# Design review: a minibinder for a phosphopantetheine-binding protein

The target is the phosphopantetheine-binding protein from Paenibacillus larvae.

Target sequence: MHRDVKERIAHVIASNLDNPDVTINDDTRLEDLGIQSVKFIKIMVEIEAEFGIDIGYEELFIENENFSNLASITLFVQKKMQAVSESIS

Starting binder sequence: PTLAELAAANAAAETAEELEAIIEELGRLLTKFNIRELKRMVMDLDEGDPEEYRRVDAAVQYYSTAAQIQGSAKEKLRRVRAGLPADPNNQ

Computed backbone of the complex, before any changes:
Amino acid sequence: MHRDVKERIAHVIASNLDNPDVTINDDTRLEDLGIQSVKFIKIMVEIEAEFGIDIGYEELFIENENFSNLASITLFVQKKMQAVSESIS
Amino acid sequence: PTLAELAAANAAAETAEELEAIIEELGRLLTKFNIRELKRMVMDLDEGDPEEYRRVDAAVQYYSTAAQIQGSAKEKLRRVRAGLPADPNNQ
Repeated sequence: MHRDVKERIAHVIASNLDNPDVTINDDTRLEDLGIQSVKFIKIMVEIEAEFGIDIGYEELFIENENFSNLASITLFVQKKMQAVSESIS
Repeated sequence: PTLAELAAANAAAETAEELEAIIEELGRLLTKFNIRELKRMVMDLDEGDPEEYRRVDAAVQYYSTAAQIQGSAKEKLRRVRAGLPADPNNQ
């Protein structure tokens, strides 16, 4: 069964929470879930593996507003996946 | 130089030469802390070991701080090269 990108990202995030019963909505901020520093990096690496994308230094540490909430992470991942798709002739 | 020293240098920097030197030095420091190695450190971390957690967390914070200085310095350099004051708040 094919799940949408947002649901797959939410699953990755939830699997890293101390309290997996927390509801994760589009506007749920990772900061509000206690996700920072080490945990943030771990989640982003798991997202890389889930979607076959690469998240670089500048994206993780300089342009990190892309990762402030579930909606922005989903948009970022979708853009990365679409860029890979568009390279197919 | 320490990140604190580079942060202070960036705060005071007004010329392209100063900013280029700061960016170059940060590039050298960031080569030592390759992003792939940081990712590996995080994924290999035993979260039940508080000493290991603190060391890995300190590495993440160091990298984050270096990125903040670098982003600031690059923006200031872009402004100076365009004939603007380095500091956006400086009129």

All structures and outcomes here are computed predictions, and none has been tested by experiment.

## 1. Serine 64 to lysine

Swapping binder serine 64 to lysine, in helix 4, is predicted to strengthen binding. Both side chains lie against target Phe61, but lysine's long hydrocarbon stem may cover the ring better. Binder Ala67 also gains target Ile62, while binder Ile35 leaves Phe61 and binder Glu47 loses its salt bridge to target Lys42. This candidate becomes the baseline.

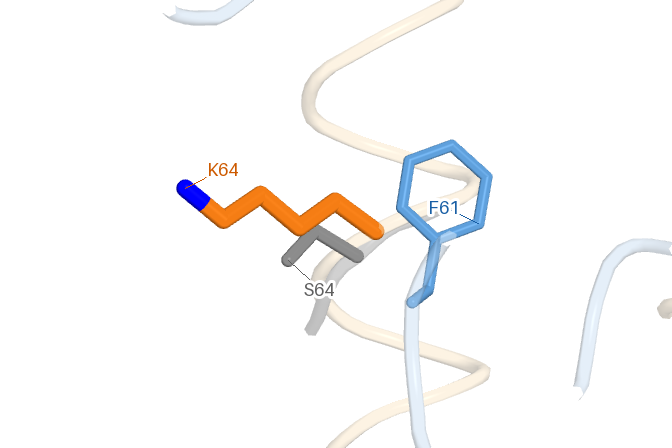
Serine 64 to lysine beside target Phe61, with the old side chain in gray, the new one in orange and the target in blue. These views use one predicted model apiece and draw its polar contacts as dashes; the text goes by what most predictions agree on, which may be fewer bonds.

## 2. Lysine 39 to arginine

Changing binder lysine 39 to arginine, in helix 3, ranks worse. Lysine rests against target Val45 and Glu48, forms salt bridges with Glu48 and Asp54, and hydrogen-bonds to the backbone of Ile55. Arginine keeps the charge but loses the Asp54 bridge and the packing against Glu48. Binder Ile35 and Tyr63 also lose target Leu60 and Tyr57, respectively. Arginine's broader tip probably fits less well here, and the baseline keeps lysine.

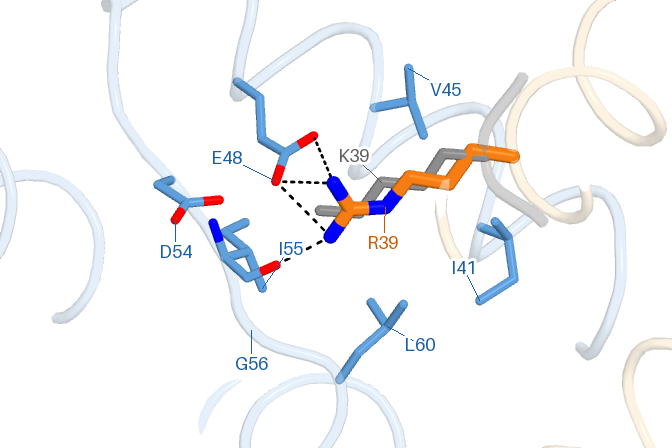
Lysine 39 to arginine, with target residues including Val45, Glu48, Asp54 and Ile55.

## 3. Lysine 74 to alanine

The swap of binder lysine 74 to alanine, in helix 4, is computed to be neutral. It removes a salt bridge with target Glu58, which suggests that this pairing adds little, as is common for charges exposed to water. The baseline stands.

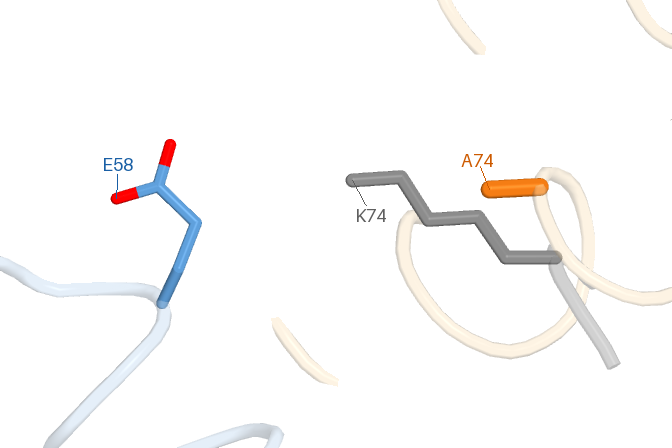
Lysine 74 to alanine, shown with target Glu58.

## 4. Lysine 39 to serine

Shortening binder lysine 39 to serine is expected to hurt. Serine still touches target Val45 but loses both salt bridges and the backbone hydrogen bond. Binder Ile35, Leu38 and Val60 also lose contacts, although binder Met43 gains target Glu46. Together with the arginine result, this suggests that lysine's reach and compact charged tip both matter. The swap is dropped.

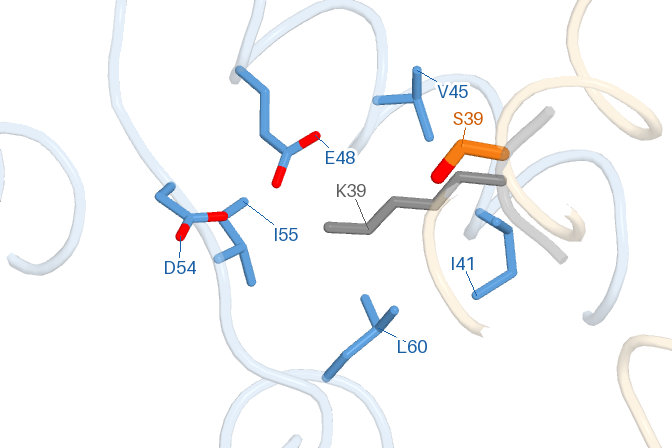
Lysine 39 to serine, with target residues including Val45, Glu48, Asp54 and Ile55.

## 5. Proline 50 to glutamate

Changing binder proline 50 to glutamate, in helix 4, leaves the ranking about the same. Neither residue makes lasting contact with the target, so the new charge has no evident partner. Proline stays.

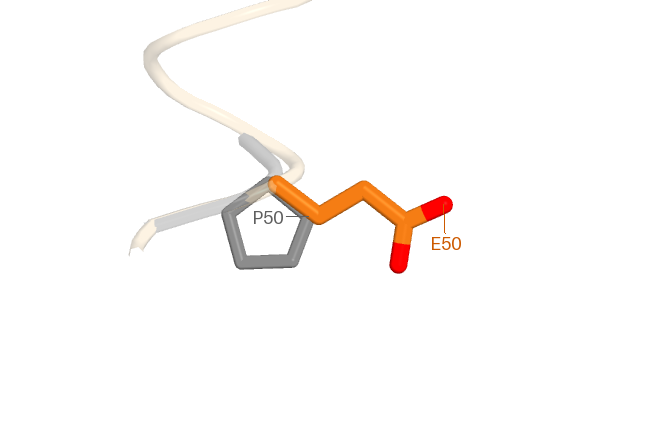
Proline 50 to glutamate, with no target residue near enough to draw.

## 6. Valine 56 to isoleucine

A candidate taking binder valine 56 to isoleucine, in helix 4, is predicted to bind worse. Either residue only grazes target Val38, but binder Leu38 loses its contact with target Phe61. The extra carbon may shift how the binder's helices sit together, an indirect cost. The baseline keeps valine.

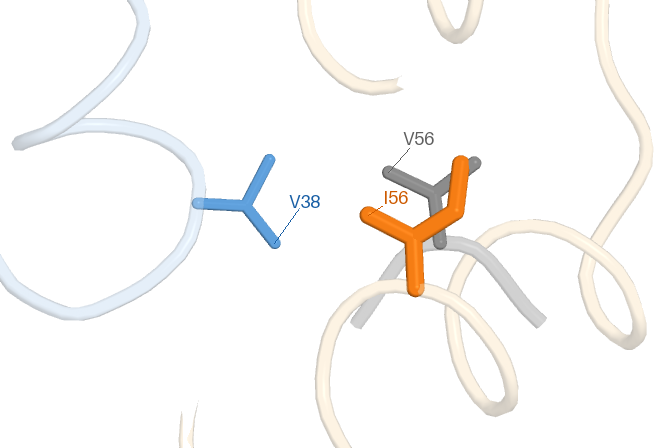
Valine 56 to isoleucine, near target Val38.

## 7. Tyrosine 63 to phenylalanine

Swapping binder tyrosine 63 to phenylalanine, in helix 4, is expected to make little difference. Both rings lie against target Tyr57 and Phe61, so the hydroxyl appears dispensable. The swap is not carried forward.

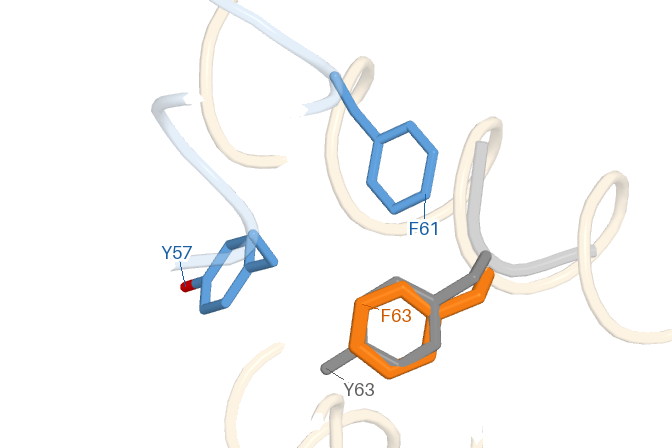
Tyrosine 63 to phenylalanine, beside target Tyr57 and Phe61.

## 8. Valine 42 to tyrosine

Changing binder valine 42 to tyrosine, in helix 3, ranks far worse. Valine nestles among target Val38, Ile41 and Lys42. With tyrosine, the binder cannot be placed reliably on the target, so its new contacts are unknown. The likely cause is a ring too large for the space, and valine stays.

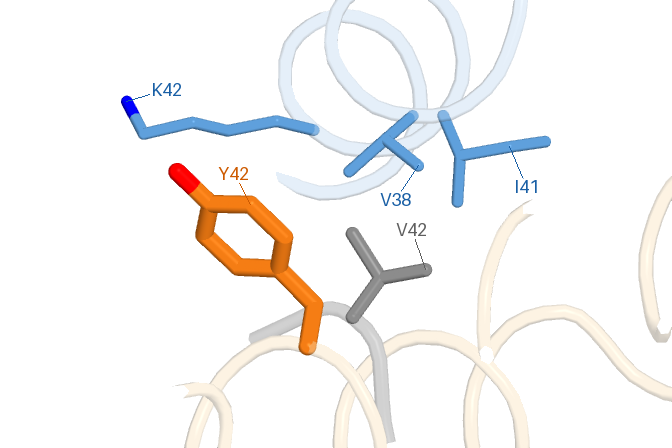
Valine 42 to tyrosine, with target Val38, Ile41 and Lys42.

## 9. Leucine 45 to glycine

Taking binder leucine 45 to glycine, in a loop, is predicted to leave binding about the same. A glancing contact with target Val38 disappears, and binder Glu47 regains its salt bridge to target Lys42. These changes may be minor or may offset each other. The baseline is unchanged.

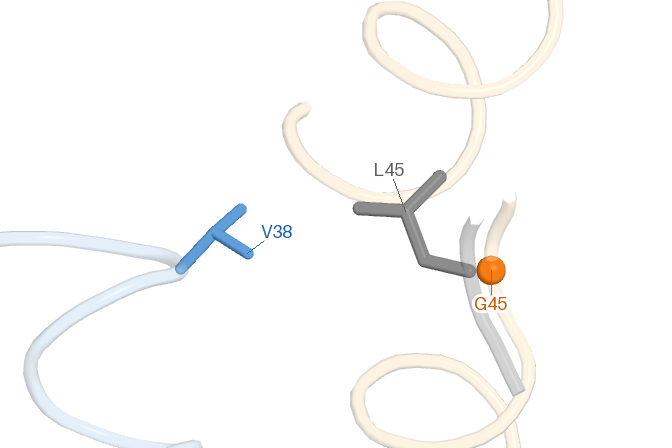
Leucine 45 to glycine, near target Val38.

## 10. Aspartate 44 to glutamate

The swap of binder aspartate 44 to glutamate, in helix 3, ranks about level with the baseline. It lengthens the side chain and preserves the charge, but neither version steadily engages the target. Aspartate is retained.

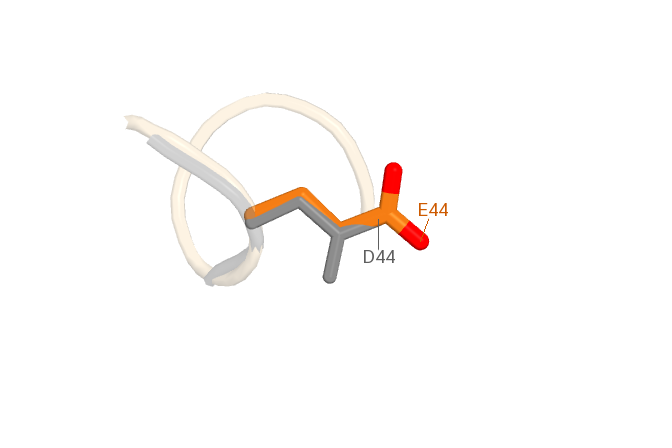
Aspartate 44 to glutamate, with no target residue close enough to show.

## 11. Methionine 43 to valine

Changing binder methionine 43 to valine, in helix 3, is computed to be neutral. Methionine touches target Lys42 and Val45, whereas valine reaches only Val45. A smaller hydrophobic residue seems sufficient here, though the baseline keeps methionine.

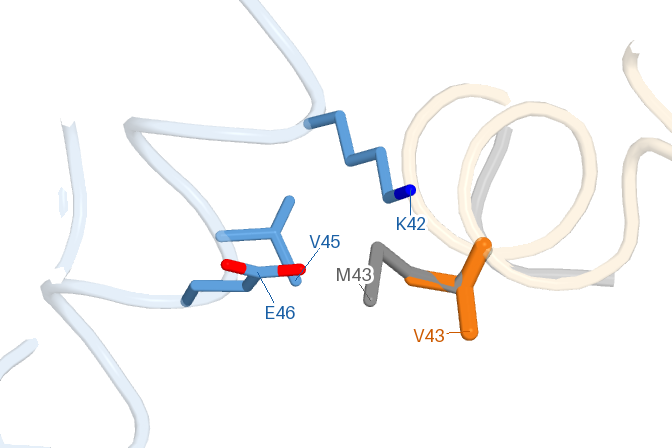
Methionine 43 to valine, with target Lys42, Val45 and Glu46.

## 12. Isoleucine 35 to methionine

Swapping binder isoleucine 35 to methionine, in helix 3, is computed to be favorable. Isoleucine touches target Tyr57 and Leu60, while methionine keeps only Tyr57. Binder Tyr63 also loses target Tyr57 and Phe61, so the contacts do not explain the gain. A flexible, unbranched side chain may simply sit more easily in the helix and against the target's ring. This candidate, which also carries Lys64, becomes the baseline.

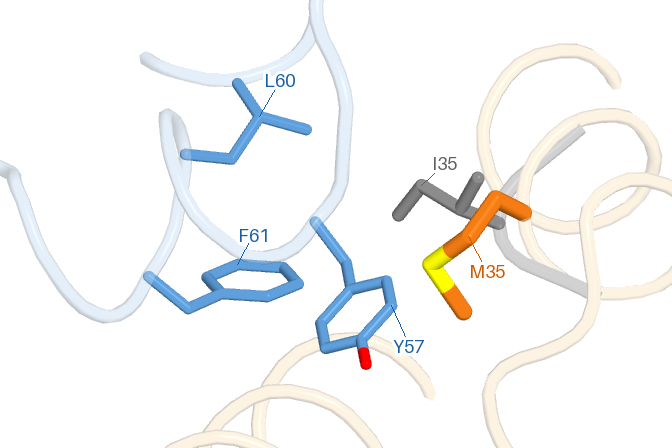
Isoleucine 35 to methionine, with target Tyr57, Leu60 and Phe61.

## 13. Leucine 29 to arginine

A candidate changing binder leucine 29 to arginine, in helix 2, ranks about the same. Neither side chain holds a contact with the target. Elsewhere, binder Glu47 recovers its bridge to target Lys42, and binder Gln70 no longer rests against target Tyr57. The swap is set aside.

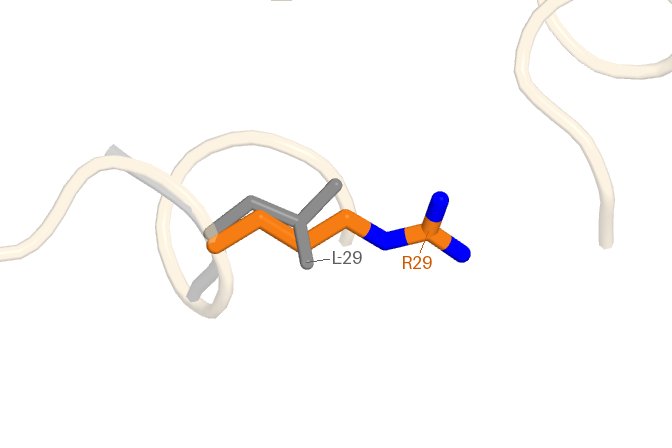
Leucine 29 to arginine, with no target residue within drawing range.

## 14. Lysine 64 to phenylalanine

Changing binder lysine 64 to phenylalanine is predicted to weaken binding. The ring keeps target Phe61 and adds target Phe40. Binder Met35 gains Phe61 too, and binder Tyr63 regains target Tyr57 and Phe61, while binder Gln70 loses its packing against Tyr57. The added contacts do not account for the decline. Perhaps a long, flexible chain suits this spot better than either a rigid ring or a short serine. Lysine stays.

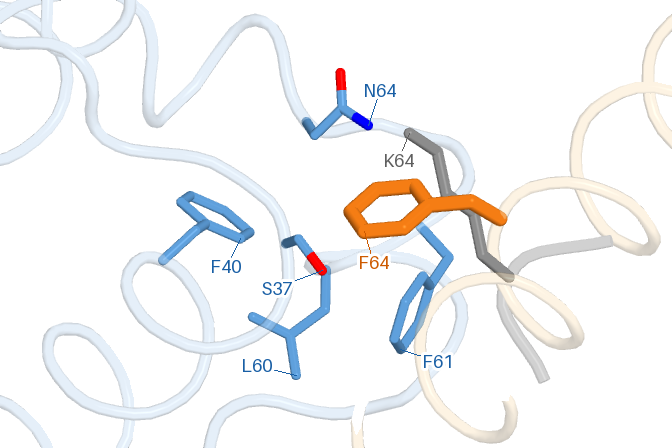
Lysine 64 to phenylalanine, with target residues including Phe40, Leu60 and Phe61.

## 15. Valine 42 to arginine

Swapping binder valine 42 to arginine is expected to hurt severely. Valine sits against target Val38, Ile41 and Lys42, but no dependable arrangement of the complex emerges with arginine. It would probably crowd this largely nonpolar site and bring a positive charge close to target Lys42. The baseline stands.

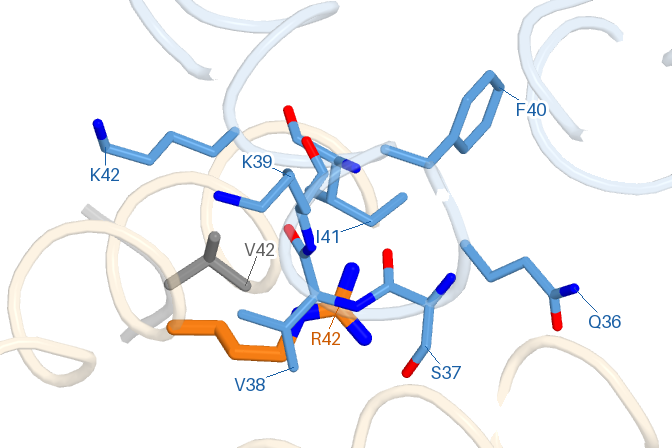
Valine 42 to arginine, overlaid on the earlier design's pose, with target residues including Val38, Ile41 and Lys42.

## 16. Valine 42 to tyrosine

Changing binder valine 42 to tyrosine, now with Met35 in the baseline, again ranks far worse. Valine's fit among target Val38, Ile41 and Lys42 gives way to an uncertain placement of the binder. The apparent size limit holds in both backgrounds, and the swap is discarded.

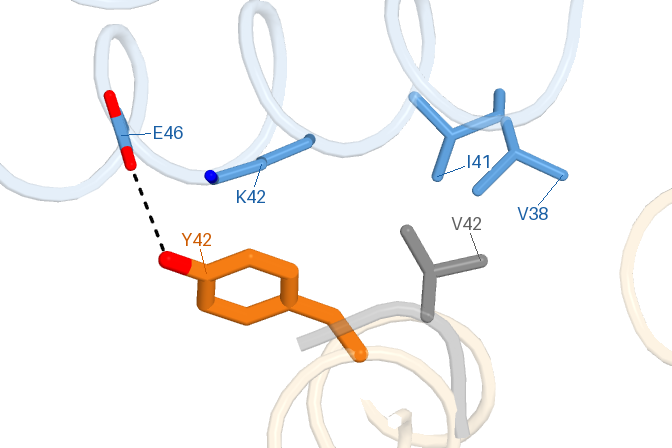
Valine 42 to tyrosine, with target Val38, Ile41, Lys42 and Glu46.

## The resulting design

The best design is candidate 12, which combines serine 64 to lysine with isoleucine 35 to methionine. It ranks far better than the starting binder, and its interface is predicted with confidence.

Final binder sequence: PTLAELAAANAAAETAEELEAIIEELGRLLTKFNMRELKRMVMDLDEGDPEEYRRVDAAVQYYKTAAQIQGSAKEKLRRVRAGLPADPNNQ

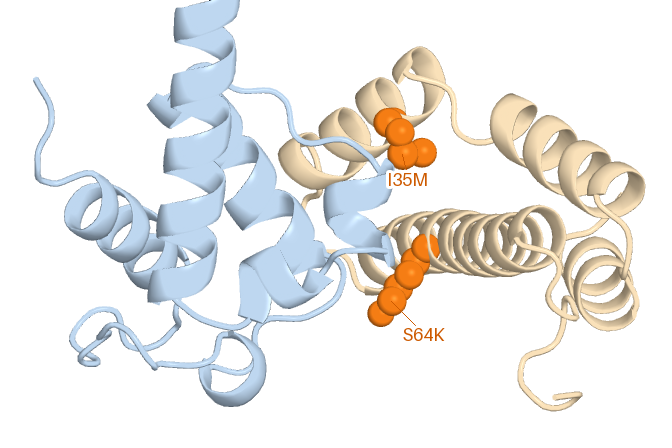
The whole final complex, with the target in pale blue, the binder in pale orange and the side chains that differ from the start as orange spheres.

## What this target wants from a binder

The predictions favor a largely hydrophobic interface carried by binder helices 3 and 4. Against target Tyr57 and Phe61, they prefer the flexible binder side chains Met35 and Lys64, with binder Leu30, Leu38 and Ala67 also touching these rings. Binder position 42 calls for a compact nonpolar residue such as valine. At position 39 they favor lysine, which reaches target Glu48, Asp54 and the Ile55 backbone together.

Binder Tyr53 and Val60 add packing, binder Asp57 and Gln61 hydrogen-bond to target Ser37, and binder Gln70 does so to target Tyr57. No candidate varies these positions, so their preferences remain open.

On the binder, the predictions argue most strongly against bulky residues at 42, and also against arginine or serine at 39, isoleucine at 56 and phenylalanine at 64. The swaps tried at 29, 43, 44, 45, 50, 63 and 74 are each tolerated without clear gain. Extra contacts alone are a poor guide to predicted binding on this surface, where side-chain shape appears to matter more.